A tyrosine, with its broad ring and polar tip, stands out among the charged and hydrophobic side chains of a strand-rich patch on our target, a PaaI family thioesterase from Bacillota. The binder is a nanobody of 123 residues.

Target sequence, possibly one domain of the protein: MDDVREYFAKDQFATSIGIKLLEVRPGYAVSEMEITEQHLNALKIVQGGAVFTLADYTFAAASNAYGQVVVAVNGSITYFQVAQGKKLIAEATEVSVQNRLVTYNVDVFDEHKALIARFTGLGYKKKEAIK

Starting nanobody: QVQLVESGGGLVQAGGSLRLSCAASGRSIDNLSMAWFRQAPGKEREFVAAVRGTLLTFYADSVKGRFTISRDNAKNTVFLQMNSLKPEDTAVYYCAAGRPSYNNPPPEEYDYWGQGTQVTVSS

Every structure and binding outcome here is a prediction, with no experimental measurement behind it. Numbering runs sequentially along each chain, rather than by an antibody scheme. Substitutions are always in the binder, and each variant is compared with its parent, the best design so far. The starting nanobody cannot be placed reliably on the target.

Looking at p.Arg52Thr in CDR2, the predicted binding verdict is unfavorable. A long, positive side chain becomes short and neutral, but neither version docks convincingly, so no contact explains the result.

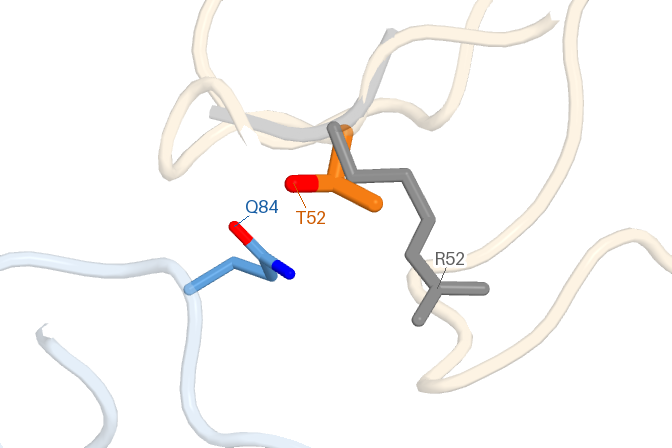
Here p.Arg52Thr appears with target Gln84, the old binder laid onto the new pose; in close-ups the old side chain is gray, the new one orange and target residues blue. These views use one predicted model apiece and draw its polar contacts as dashes; the description keeps to bonds found in a majority of the models.

My read on p.Gly53Ser in CDR2 with p.Ser101Gly in CDR3 is a probable loss in predicted affinity. One loop gives up a flexible glycine and the other gains one, while the placement stays uncertain.

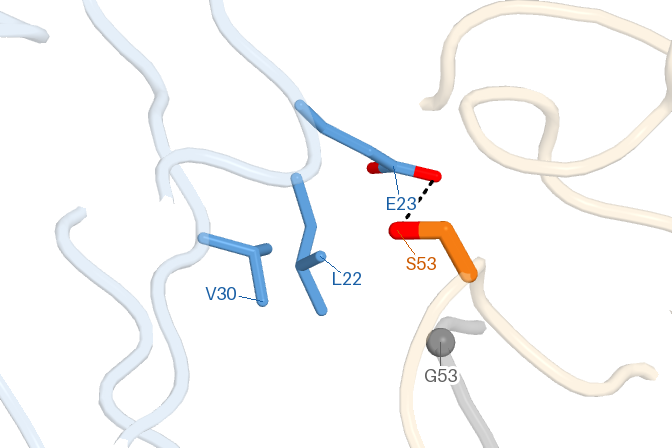
Shown is p.Gly53Ser with target Leu22, Glu23 and Val30, the old binder laid onto the new pose.

In terms of binding, p.Asp30Leu in CDR1 with p.Tyr102Val in CDR3 is predicted to make the binder inferior to its parent. Both introduce aliphatic side chains, and no dependable interface emerges.

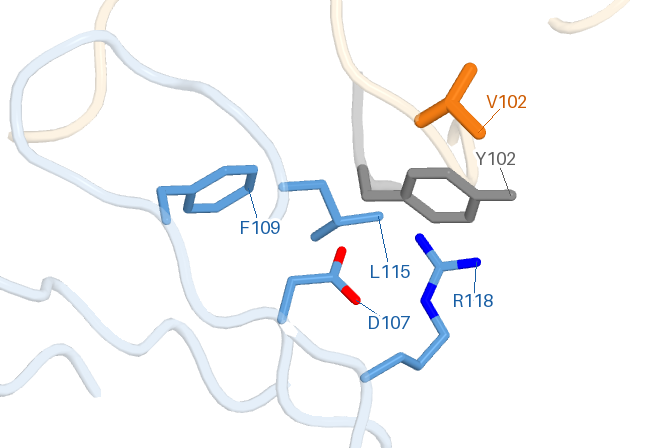
The p.Tyr102Val substitution is drawn with target Asp107, Phe109, Leu115 and Arg118.

For the p.Asp30Ile variant, modelled binding deteriorates. Trading this CDR1 charge for a branched hydrocarbon is not enough to settle the nanobody on the target.

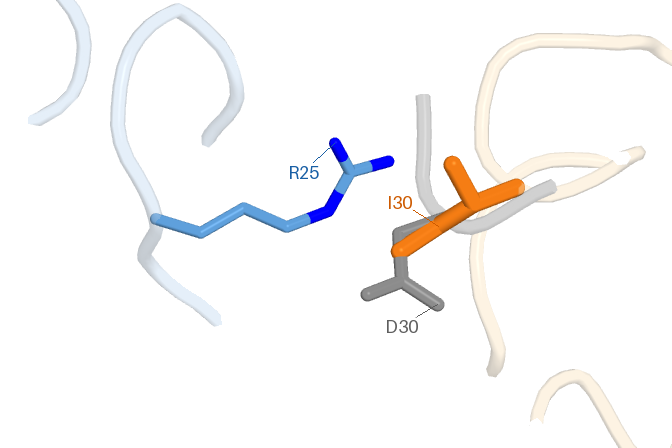
This view shows p.Asp30Ile with target Arg25.

With p.Asp30Glu and p.Arg52Ile together, the computed verdict is unfavorable. The acid grows by one carbon and CDR2 loses a positive charge, but there are no trustworthy contacts to interpret.

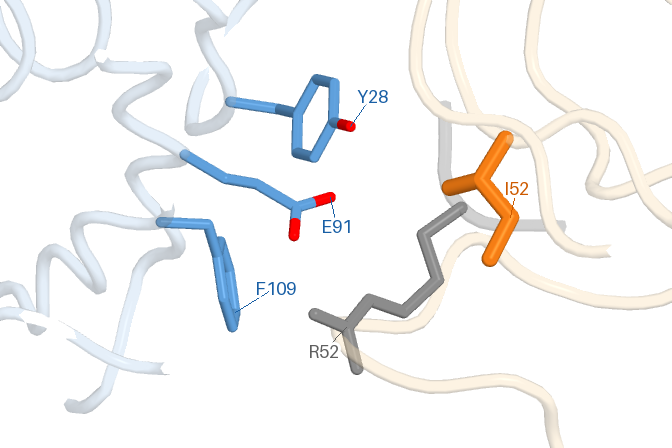
Target Tyr28, Glu91 and Phe109 accompany p.Arg52Ile.

I read p.Thr54Gly with p.Leu56Val as a likely drop in predicted affinity. Both trim CDR2 side chains, and the binding position remains unresolved.

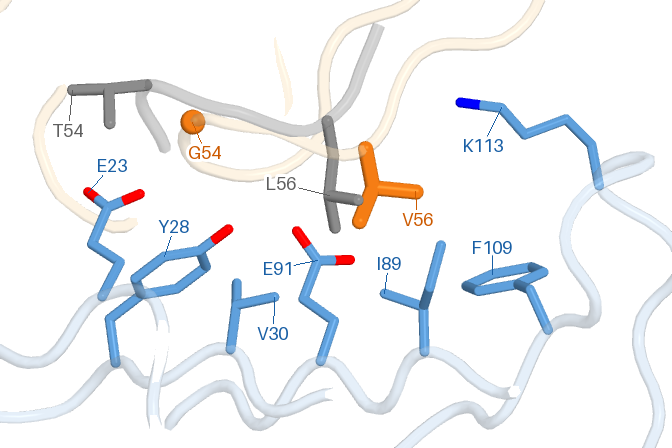
Both p.Leu56Val and p.Thr54Gly appear with target Glu23, Tyr28, Val30, Ile89, Glu91, Phe109 and Lys113.

As a binder, the p.Leu56Arg variant is expected to fall below its parent. A charge replaces a hydrophobic CDR2 side chain without producing a credible complex.

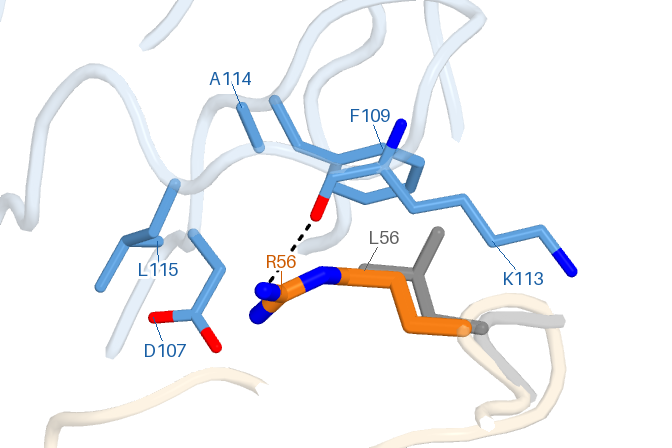
Shown is p.Leu56Arg with target Asp107, Phe109, Lys113, Ala114 and Leu115, the old binder laid onto the new pose.

With p.Gly53Val, predicted binding weakens. Valine restricts the backbone much more than glycine does, though without a reliable model we cannot tell whether that is the cause.

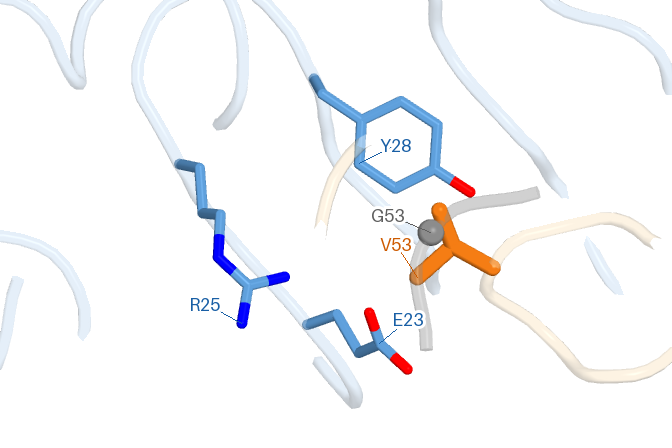
The p.Gly53Val substitution is drawn with target Glu23, Arg25 and Tyr28.

Looking at p.Arg52Val with p.Gly53Glu, the predicted verdict is unfavorable. This stretch of CDR2 turns from positive to negative and still finds no definite site. The starting sequence remains the parent.

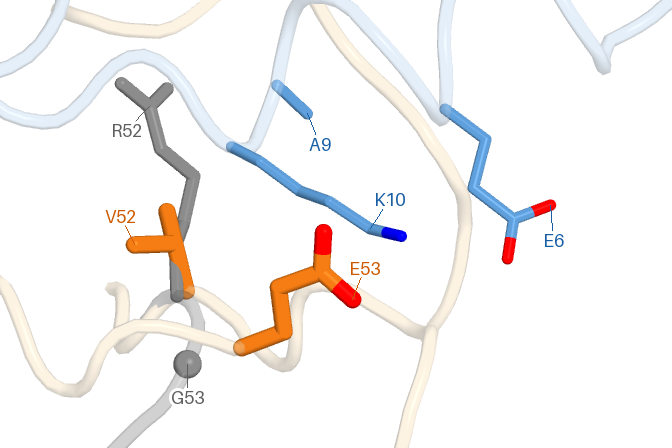
Here p.Arg52Val and p.Gly53Glu appear with target Glu6, Ala9 and Lys10, the old binder laid onto the new pose.

My read on p.Asp30Ile with p.Pro100Ile in CDR3 is a probable gain in predicted affinity. The nanobody now takes up a defined position. Its Ile30 lies against target Arg25 and forms a hydrogen bond to it through the backbone, while its Ile100 rests on target Tyr28 and Thr93. Isoleucine suits both places, since an arginine's stem and a tyrosine's ring offer nonpolar surface.

Because p.Asp30Ile alone was unfavorable, p.Pro100Ile makes the difference in this background, perhaps by adding packing and freeing the backbone from proline's ring. Whether it would work without Ile30 is untested. Both substitutions carry forward.

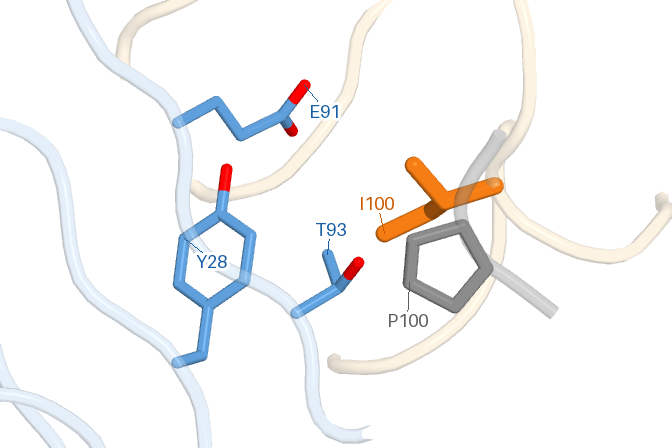
This view shows p.Pro100Ile with target Tyr28, Glu91 and Thr93.

In terms of binding, p.Tyr102Gly is predicted to make the binder far superior to its parent. The binder's tyrosine leaned on target Arg118. With glycine there, the backbone forms a hydrogen bond to target Asp107, and neighboring binder Asn103 gains contact with target Phe109.

Losing the ring plausibly lets CDR3 settle against the strands. Glycine's flexibility may matter as well as its size, although the earlier valine, tried alongside another substitution in an unplaced binder, is a poor test of that. Gly102 joins the parent.

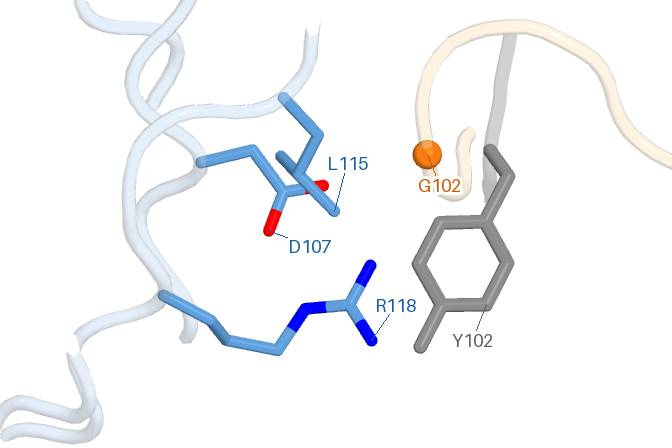
Target Asp107, Leu115 and Arg118 accompany p.Tyr102Gly.

For the variant combining p.Arg52Thr with p.Pro106Leu in CDR3, modelled binding deteriorates sharply. In the parent, binder Arg52 lies against target Glu91 and forms a salt bridge with it, whereas binder Pro106 has no lasting target contact. The variant can no longer be placed reliably. Threonine lacks both the charge and the reach for that bridge, making it the likelier cause, but losing the proline could also reshape CDR3.

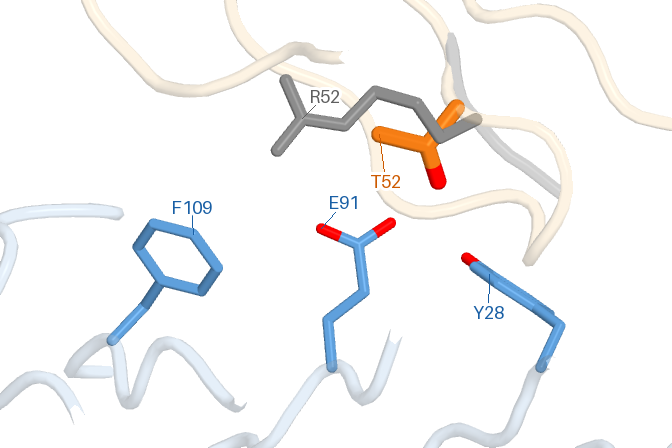
Shown is p.Arg52Thr with target Tyr28, Glu91 and Phe109, the variant laid onto the earlier design's pose.

With p.Leu55Thr in CDR2 and p.Asn103Gly in CDR3, the computed verdict is unfavorable. Binder Leu55 made a hydrophobic contact with target Leu22, but the smaller, more polar threonine only grazes target Glu23 and Val30. Binder Asn103 lay against target Phe109 and hydrogen-bonded to the backbone of target Lys113, while glycine merely brushes target Asp107 and Phe109. Either loss could account for the decline.

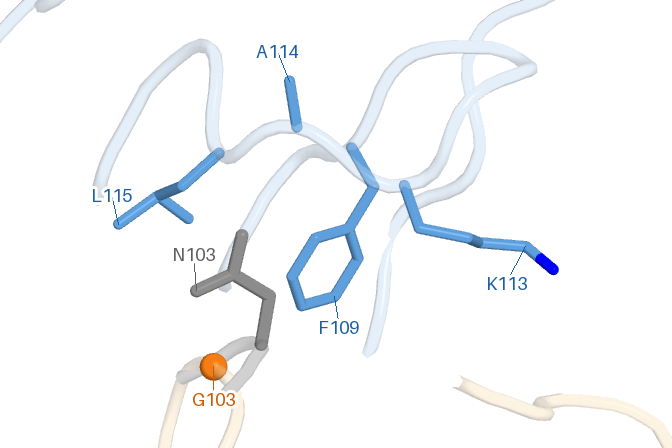
The p.Asn103Gly substitution is drawn with target Phe109, Lys113, Ala114 and Leu115.

I read p.Arg52Thr with p.Asn103Gly as a large drop in predicted affinity. The substitutions remove the side chains that bridged to target Glu91 and met target Phe109 and Lys113, and the docking becomes unreliable. The previous variant stayed in place despite Gly103, whereas both Thr52 variants of this parent lose their footing. That suggests binder Arg52 is an anchor, although it is never replaced alone in this background.

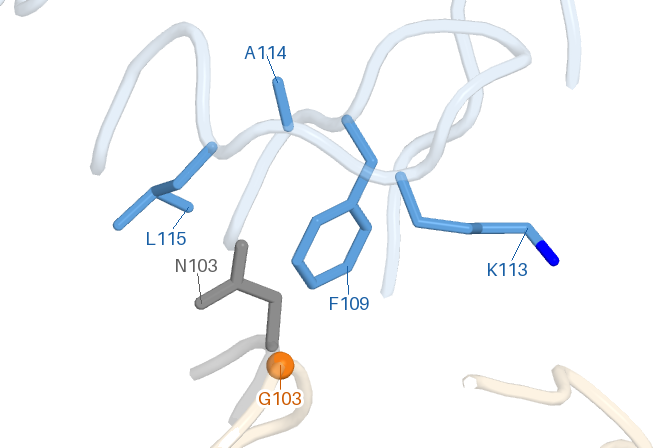
Here p.Asn103Gly appears with target Phe109, Lys113, Ala114 and Leu115, the variant laid onto the earlier design's pose.

As a binder, the variant with p.Pro105Arg and p.Glu109Asp, both in CDR3, is expected to surpass its parent. Neither position holds a steady target contact before or after, and binder Asn103 even loses its packing on target Phe109 and its hydrogen bond to target Lys113. The contacts do not explain the gain. An effect on loop shape or overall charge is possible, and neither substitution can be credited alone. Both carry forward.

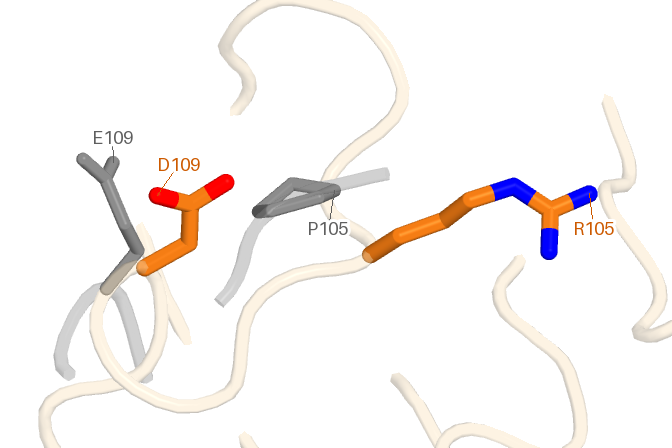
This view shows p.Pro105Arg and p.Glu109Asp, with no target residue close enough to draw.

With p.Leu55Ala and p.Leu56Phe in CDR2, predicted binding weakens. Alanine loses the hold that binder Leu55 had on target Leu22. Next door, binder Leu56 rested against target Glu91 and Lys113, and phenylalanine keeps both while also reaching target Ile89 and Phe109. Wider contact therefore does not guarantee a better design. Both variants that shorten Leu55 fare worse, which suggests that its reach matters, but each carries a second substitution, and the phenylalanine may have a cost of its own.

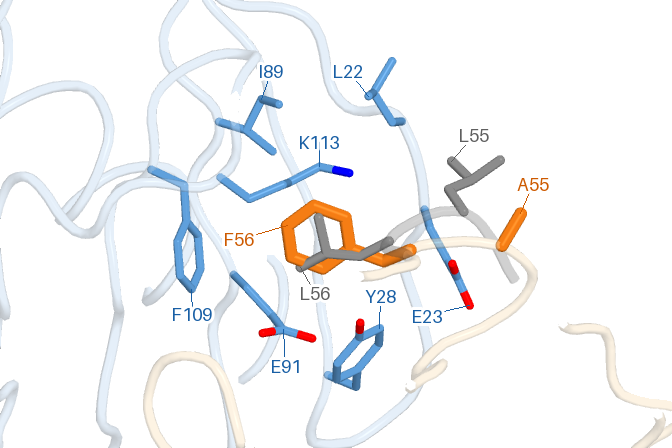
Both p.Leu56Phe and p.Leu55Ala appear with target Leu22, Glu23, Tyr28, Ile89, Glu91, Phe109 and Lys113.

Looking at p.Asn103Gly on its own, the predicted verdict is unfavorable. In this parent the asparagine only skims target Phe109, and glycine does the same, so contacts offer little explanation. All three variants carrying Gly103 fall short, perhaps because a second glycine beside binder Gly102 leaves CDR3 too loose.

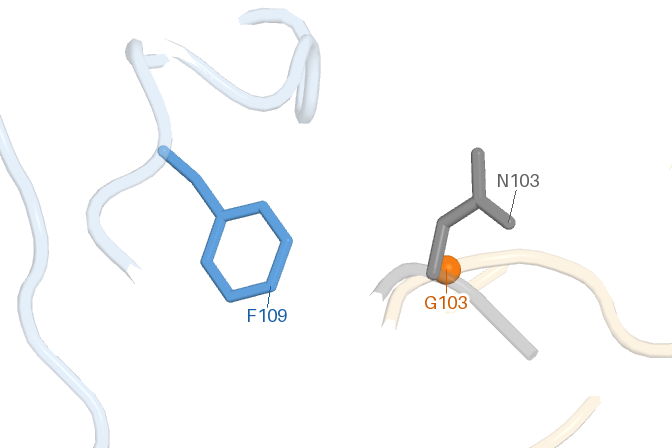
Target Phe109 accompanies p.Asn103Gly.

My read on p.Gly53Ala is a steep loss in predicted affinity. Binder Gly53 sits in faint contact with target Glu23, Arg25 and Tyr28, and adding just a methyl group leaves no reliable placement. There may be no room for a side chain, or the CDR2 turn may need a backbone shape that only glycine adopts easily. The earlier unfavorable variants with serine, valine or glutamate here fit either reading.

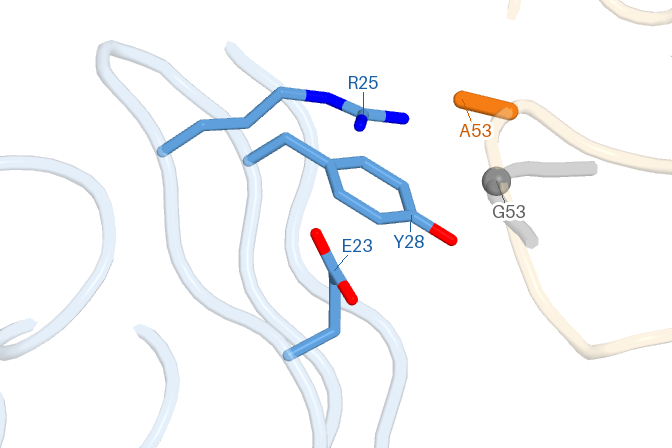
The p.Gly53Ala substitution is drawn with target Glu23, Arg25 and Tyr28.

The best design overall carries p.Asp30Ile, p.Pro100Ile, p.Tyr102Gly, p.Pro105Arg and p.Glu109Asp. It is predicted to bind far better than the starting nanobody, though confidence in its modelled interface is only moderate.

Its sequence: QVQLVESGGGLVQAGGSLRLSCAASGRSIINLSMAWFRQAPGKEREFVAAVRGTLLTFYADSVKGRFTISRDNAKNTVFLQMNSLKPEDTAVYYCAAGRISGNNRPPEDYDYWGQGTQVTVSS

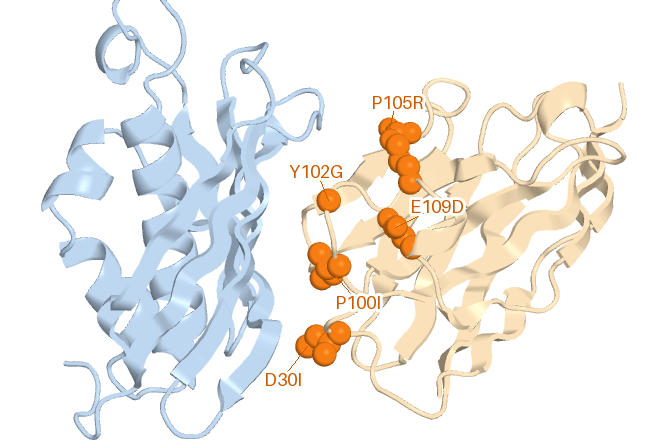
The whole final complex is shown, with the target pale blue, the binder pale orange and side chains that differ from the start as orange spheres.

For this target, the predictions favor a binder that spreads all three CDRs across the strands, with CDR2 making most of the contacts. There they favor a long, positive Arg52 for target Glu91, a bare Gly53, and a full-length hydrophobic Leu55 for target Leu22. Binder Thr54 hydrogen-bonds to target Glu23 through both side chain and backbone, and binder Leu56 lies against target Glu91 and Lys113. The backbone of binder Thr57 bonds to that same lysine, and the ring of binder Phe58 rests on it and on target Phe109, although neither binder position was varied.

In CDR1, the favored design meets target Arg25 with nonpolar Ile30 and a hydrogen bond from Asn31. In CDR3, the predictions favor hydrophobic Ile100 against target Tyr28 and Thr93, and Gly102, whose backbone reaches target Asp107. They also prefer the Arg105 and Asp109 pair in the binder, for reasons the contacts leave open. They argue most clearly against a side chain at binder position 53, a return to the bulky tyrosine at 102, and glycine at 103. With less certainty, they also discourage removing the charge at 52 or shortening the leucine at 55.